The starting design is a 67-residue minibinder set against a DUF4232 domain-containing protein from Streptomyces. The structures are computed, and every binding outcome is a prediction drawn from a modeled interface, not a measurement.

Target sequence: MGDILITFTNTGSSCRMEGFPGVDLKTNYGTQSVDRNKQEVGIPFTLKAGKRATANIAYPINNTGGSGVRGTALVVTPPNETHHVTVPVSVSLPVSNTDEGKLEVTPVFQEH

Starting binder: MRRFLRALGEMTEGTIELSDGTTLTVTLYSMEATPETLAAFDRAVRAEDLSDALARVYRRFRRAADR

Predicted starting complex, target first:
């Protein structure tokens, strides 16, 4: 089991956080979307300057003996935004036909 | 805490400007459940040195390991 921890640090004025970030994973075989884990419920909050909020992506680890699929970047859109940032990552995923596990992202939670 | 995070994996980051002009830094940390990372988490738990986010990661990793 693997986890990609996404941390949003507010360096400007206060902003509202509600719901899930949009996430796509770039791989060496193309870009795939990350599904939302709708079993988790986020509570809306205001993220004040200097404060952090986090979301987690659960991913299956490649334990199949092969090289798997290489995840090379995440395309991250903050909740309720339309613009994205692409941030490098390095993860190894199983080939989808050997494991039905998929990537899921949580809502954004406030850090205390 | 910073030594603990470096032991787990690489940190990468980017910045994004929101529609209201606010700027966020987006930081990624990738972690995997291994004997080494679980041992590091166990030590951090005993020291009460986990953020809320890392505690969520630890709970997920322990559930997977304890299956």

The binder's second strand pairs with the target's N-terminal strand through backbone hydrogen bonds to target D3, L5, T7, T9 and T11. Along it, binder L24, V26 and L28 face a hydrophobic surface that includes target I4, I6, F8, L74, V76 and V87. The binder's first strand covers target P78 and its neighbors, while its third helix lies over target M1, D3 and L5. All substitutions are in the binder, and each step starts from the baseline, the best design so far.

## Step 1: T25H, T27Q, M31K

The combination of T25H, T27Q and M31K is a predicted loss for binding. All three positions keep their backbone hydrogen bonds, but lysine at 31 gives up the methionine's contact with target L5. Losing that nonpolar cover may contribute, though the substitutions are not tested separately. The starting design remains the baseline.

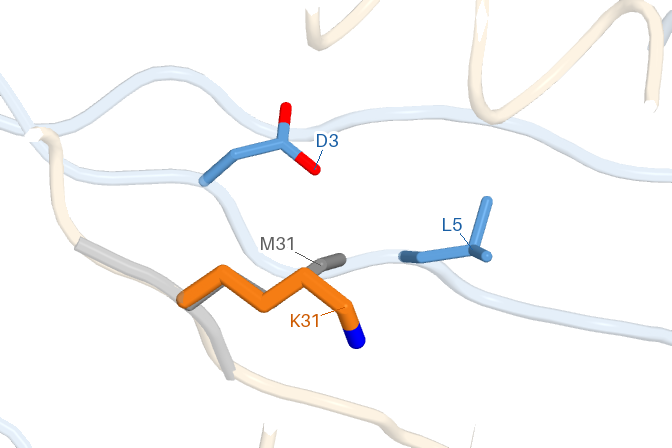
M31K beside target D3 and L5, with the old side chain gray, the new one orange and target residues blue. The close-ups each come from a single predicted structure, whose polar contacts are dashed; the text follows the consensus of the predictions, so the two can differ.

## Step 2: D20S, L28F

With D20S and L28F, the binder is expected to bind about as strongly as the baseline. Phenylalanine keeps the leucine's contacts with target I4, I6, L74 and V87 and also reaches V76, so the patch seems to have room for a ring. Binder position 20 only grazes the target to begin with. Neither substitution is kept.

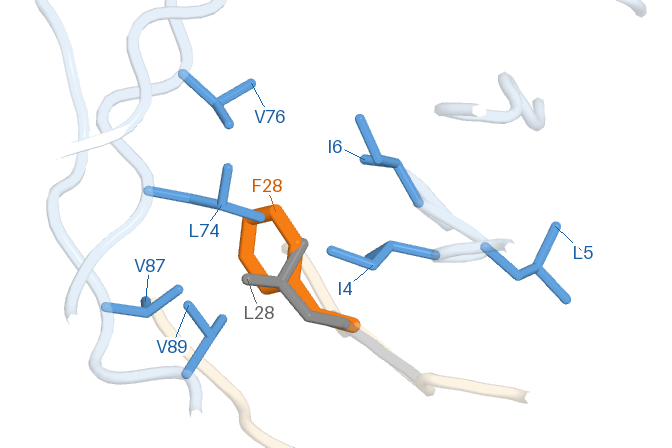
L28F among target I4, L5, I6, L74, V76, V87 and V89.

## Step 3: T25I

Carrying T25I, the modeled complex appears about as stable as the baseline. The backbone pairing with target T9 persists, and isoleucine adds a contact with target T11. Resting against a small polar residue probably buries too little nonpolar surface to matter. The binder keeps T25.

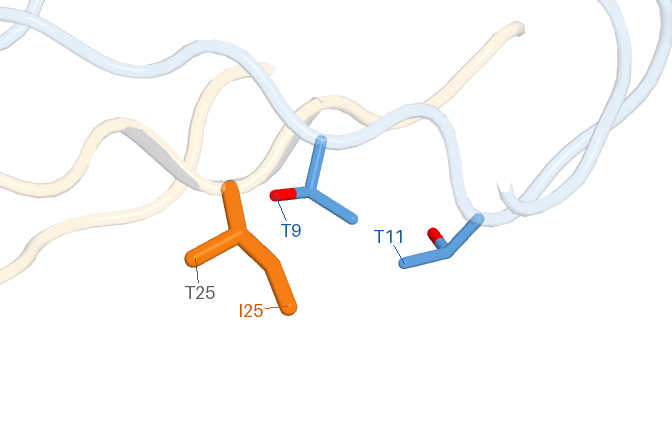
T25I next to target T9 and T11.

## Step 4: Y29L

In the Y29L variant, predicted recognition of the target is improved over the baseline. Either residue pairs with target L5 through its backbone. Nearby, binder L54 gains a contact with target L5, while binder R56 loses its hydrogen bond to target T54. The smaller side chain may let the helix settle differently, but the contacts give no clear explanation. Y29L is carried forward.

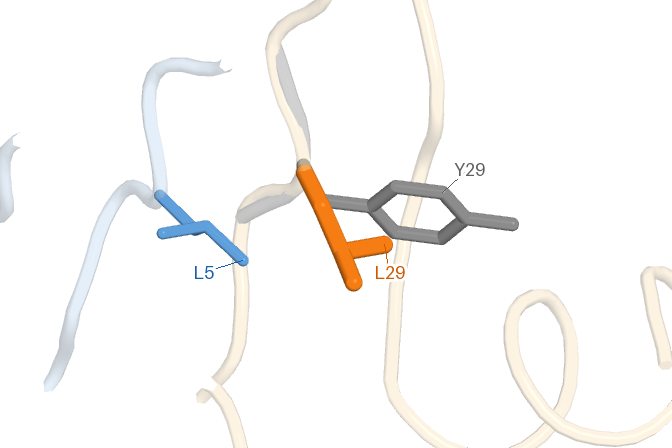
Y29L beside target L5.

## Step 5: T25I

Carrying T25I, now alongside L29, the binder forms a computed interaction with the target that roughly matches that of the baseline. Isoleucine again holds the backbone bond to target T9 and touches target T11, with no evident benefit. It is not retained.

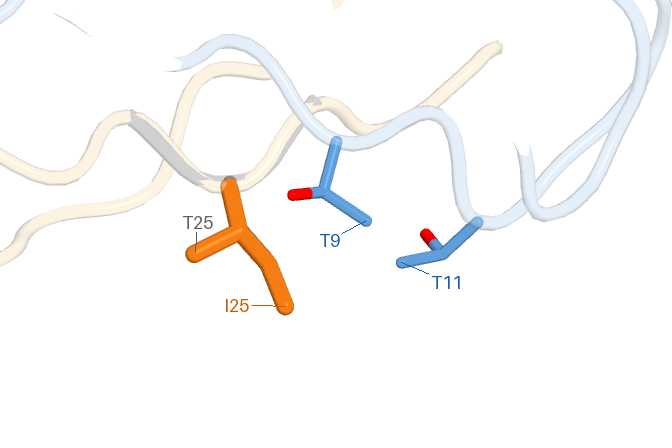
T25I with target T9 and T11.

## Step 6: S30V, A33L, S51K

Together, S30V, A33L and S51K are a predicted gain for binding. Where serine hardly reaches the target, valine nestles against target I4, Y59 and V91. Leucine at 33 keeps the backbone bond to target M1 and adds side-chain packing there. Position 51 still only brushes target E111, although binder D49 gains a salt bridge with target R52. Added hydrophobic burial is a plausible cause, but no single substitution can take the credit. All three enter the baseline.

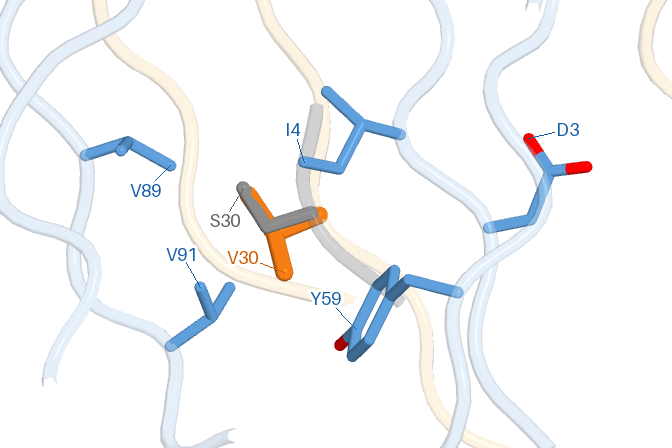
S30V among target D3, I4, Y59, V89 and V91.

## Step 7: I16V, T22S, L29Y

If the binder receives I16V, T22S and L29Y, it is expected to bind less strongly. Valine at 16 keeps the same partners, but serine at 22 loses the threonine's packing against target G12 and C15 and its hydrogen bond to target S13. L29Y also undoes the favorable change of step 4, so the cost may be shared. The baseline stands.

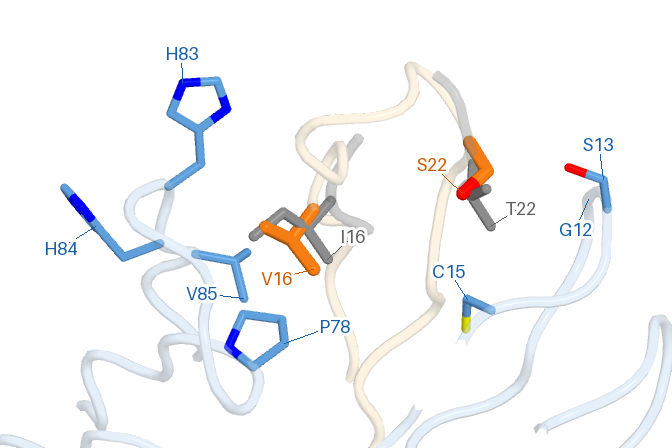
I16V and T22S with target G12, S13, C15, P78, H83, H84 and V85.

## Step 8: E32T, L50A, K51D

With E32T, L50A and K51D, the modeled complex appears less stable than the baseline. Threonine at 32 still touches target I61 but loses the glutamate's hydrogen bond and packing with target Y59. Alanine at 50 no longer reaches target R52 or E111, and aspartate at 51 puts a negative charge near that same glutamate. Any of these could hurt, and none is kept.

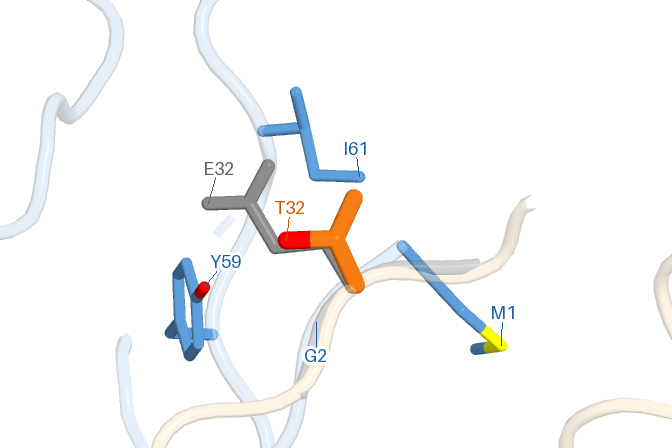
E32T near target M1, G2, Y59 and I61.

## Step 9: L50V, F61H

In the L50V and F61H variant, predicted recognition is far poorer than in the baseline. Valine at 50 trades target R52 and E111 for target L5. The more polar histidine at 61 loses the phenylalanine's hold on target M1, G2 and D3, and binder E32 parts from target Y59. The helix may be loosened at both ends. Both substitutions are dropped.

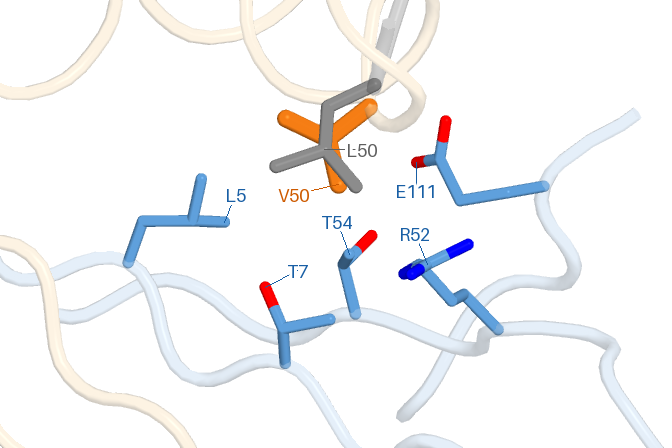
L50V with target L5, T7, R52, T54 and E111.

## Step 10: L18V, L28A

Carrying L18V and L28A, the binder forms an interaction predicted to be weaker than that of the baseline. Valine at 18 loses target C15. Alanine at 28 scarcely meets the surface that leucine fills between target I4, I6, L74 and V87, probably leaving a hydrophobic gap. Both leucines stay.

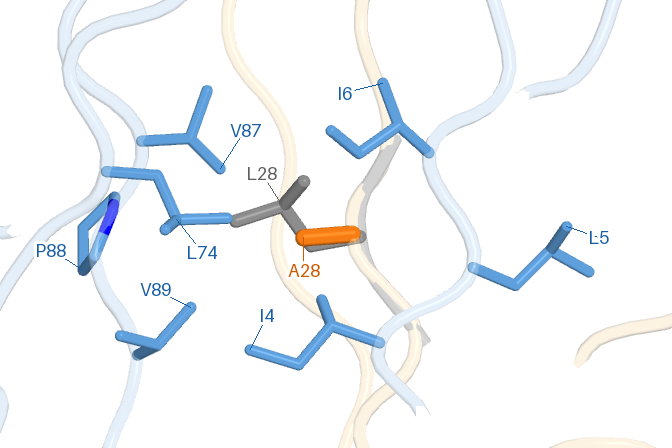
L28A among target I4, L5, I6, L74, V87, P88 and V89.

## Step 11: T15L, I16F, A53M

The set T15L, I16F and A53M is a computed loss for binding. Position 15 stays peripheral. Phenylalanine at 16 adds a contact with target E81, but binder S19 loses its backbone bond to that residue and binder L18 leaves target P78, which suggests crowding. Methionine at 53 gives up the alanine's fit against target L5 and T54 and leans on target E111. The baseline is unchanged.

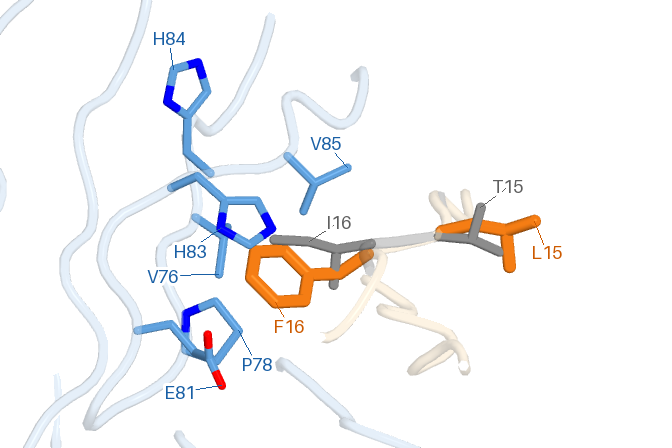
I16F and T15L near target V76, P78, E81, H83, H84 and V85.

## Step 12: E10R, V45F

Given E10R and V45F, the binder is expected to bind more strongly. Glutamate at 10 has no lasting target contact, whereas the longer arginine donates a hydrogen bond to the backbone of target S90. Position 45, in the second helix, stays off the interface. The new bond is the visible candidate, but an indirect effect of the phenylalanine cannot be excluded. Both are carried forward.

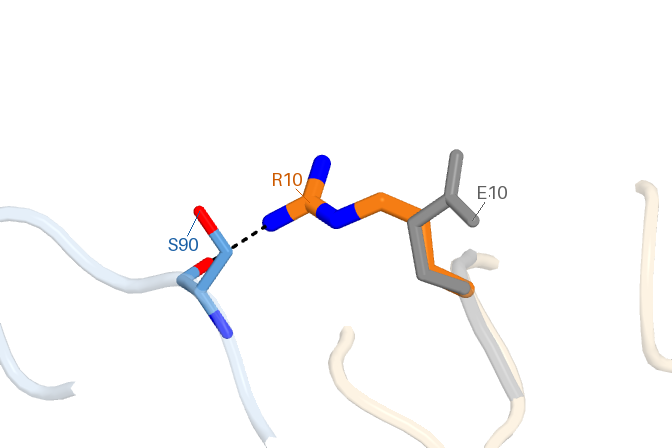
E10R beside target S90.

## Step 13: L28V, V30I

Carrying L28V and V30I, the modeled complex appears about as stable as the baseline. Valine at 28 holds target L74 and V87 but loses I4 and I6. Isoleucine at 30 keeps target I4 and Y59 and exchanges V91 for V89. Shrinking one aliphatic side chain may be offset by enlarging its neighbor. Neither change is adopted.

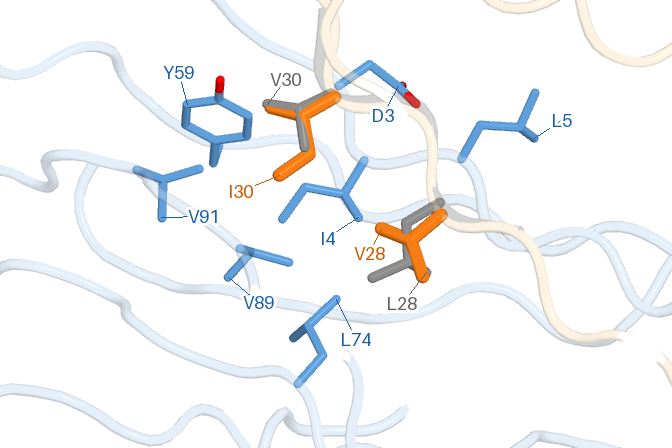
L28V and V30I with target D3, I4, L5, Y59, L74, V89 and V91.

## Step 14: T23N, L28W, M31F

In the variant with T23N, L28W and M31F, predicted recognition is much poorer than in the baseline. Positions 23 and 31 keep their backbone pairing, and the phenylalanine touches target L5. Tryptophan at 28 leaves target I6 and L74 for P88 and V89, and hydrogen-bonds to the P88 backbone. Binder T12 loses its own bond there, as binder R10 does with target S90. The bulky indole may be displacing the first strand. The set is discarded.

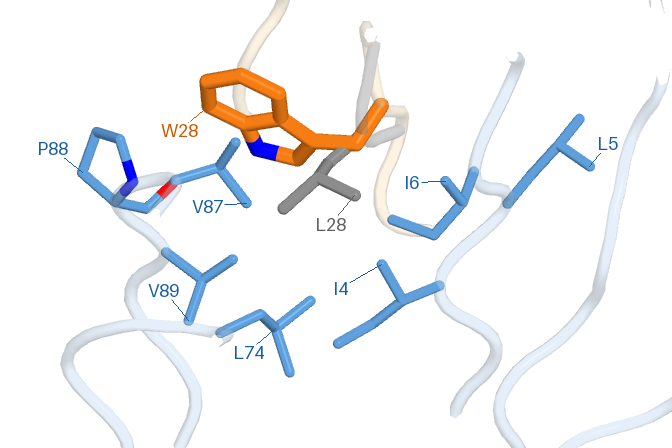
L28W among target I4, L5, I6, L74, V87, P88 and V89.

## Step 15: T22M, T27I, V30P

With T22M, T27I and V30P, the binder forms a computed interaction far weaker than that of the baseline. The pose shifts: position 27 pairs with target L5 instead of T7, and position 22 moves from target G12 to F8, T9, N10 and L47. Proline at 30 loses the valine's packing. Since proline lacks an amide hydrogen and fits strands poorly, it may promote this slip in register, though its effect is not isolated. Nothing is kept.

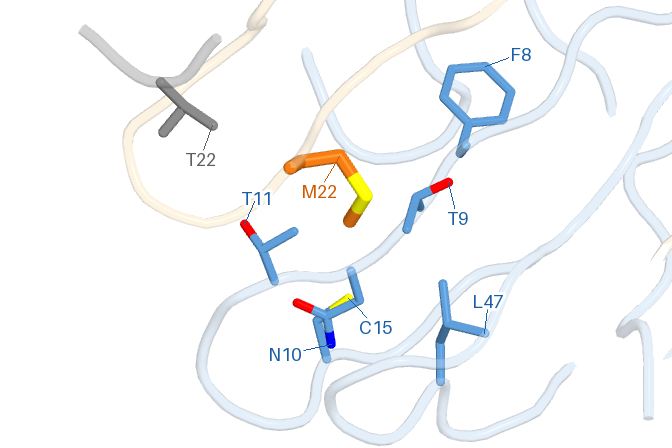
T22M, with the old binder laid onto the new pose, near target F8, T9, N10, T11, C15 and L47.

## Step 16: K51T

K51T is predicted to be essentially binding-neutral. Both side chains merely skim target E111. Binder D49 and L50 lose their contacts with target R52, while binder M31 and L54 gain packing on target L5, perhaps in compensation. The baseline retains K51.

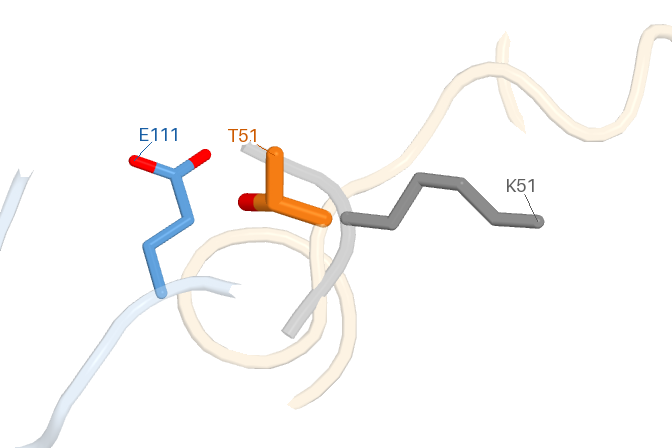
K51T beside target E111.

## Step 17: E13V, E32T, L54Y

If the binder takes E13V, E32T and L54Y, it is expected to bind far less strongly. Position 13 stays marginal, and tyrosine at 54 presses on target L5 as binder L29 loses its packing there. As in step 8, threonine at 32 forfeits target Y59. That recurrence suggests the glutamate matters, though it may not explain the size of the drop. The baseline holds.

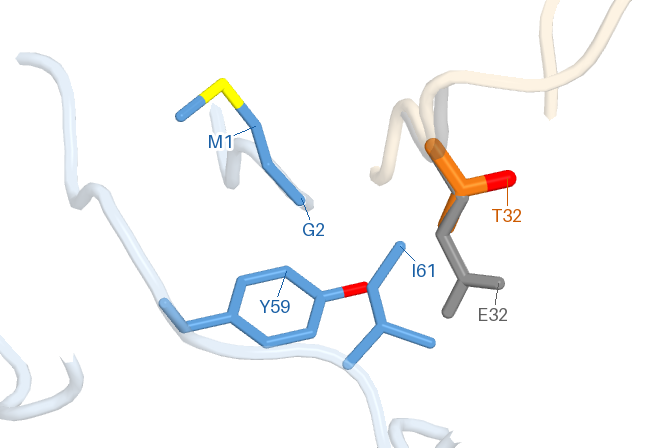
E32T with target M1, G2, Y59 and I61.

## Step 18: I16V, T27V, L50A

Carrying I16V, T27V and L50A, the modeled complex appears less stable than the baseline. Positions 16 and 27 keep their partners, but alanine at 50 again loses target R52 and E111, and the binder's D49 salt bridge disappears. Packing on target V76 and P88 also thins. Step 16 tolerates losing the target R52 contacts, so several small losses probably add up here. None of the three is retained.

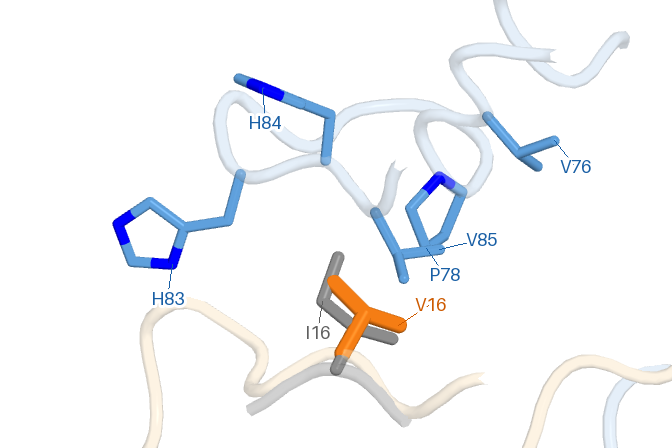
I16V near target V76, P78, H83, H84 and V85.

## The resulting design

The best design is the baseline from step 12, carrying E10R, Y29L, S30V, A33L, V45F and S51K. Its predicted binding is far better than that of the start, and its interface is modeled with confidence.

Final binder: MRRFLRALGRMTEGTIELSDGTTLTVTLLVMELTPETLAAFDRAFRAEDLKDALARVYRRFRRAADR

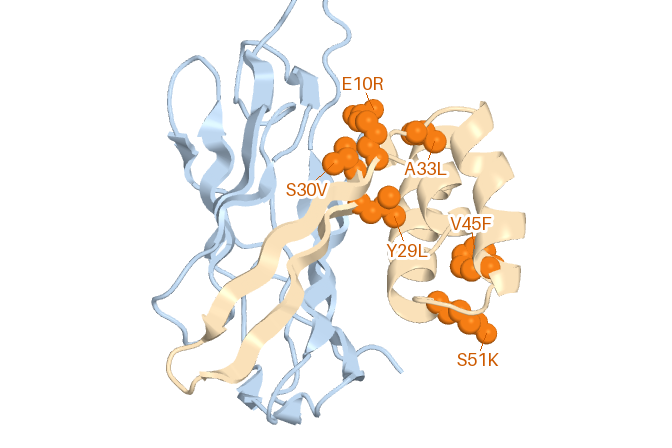
The final complex, with the target pale blue, the binder pale orange and side chains that differ from the start as orange spheres.

## What the target wants

The predictions favor a binder strand paired in register with target M1 through T11, with hydrophobic side chains at binder 24, 26, 28 and 30. Leucine suits 28; variants with phenylalanine or valine hold level, while those with alanine or tryptophan fall behind. Leucine is preferred to tyrosine at 29, the only gain traced to a single substitution.

Around this core, with evidence from combined changes, the favored binder has I16 and L18 over target P78, a branched aliphatic residue at 30, E32 reaching target Y59, and L33 and F61 covering target M1. It also has arginine at 10 to reach the target S90 backbone, leucine at 50 and a small residue at 53. Isoleucine at 25 and threonine at 51 make little difference. The models argue against proline in the pairing strand, bulk that crowds the first strand, and shorter or more polar replacements that give up the contacts at binder 22, 32, 50 and 61.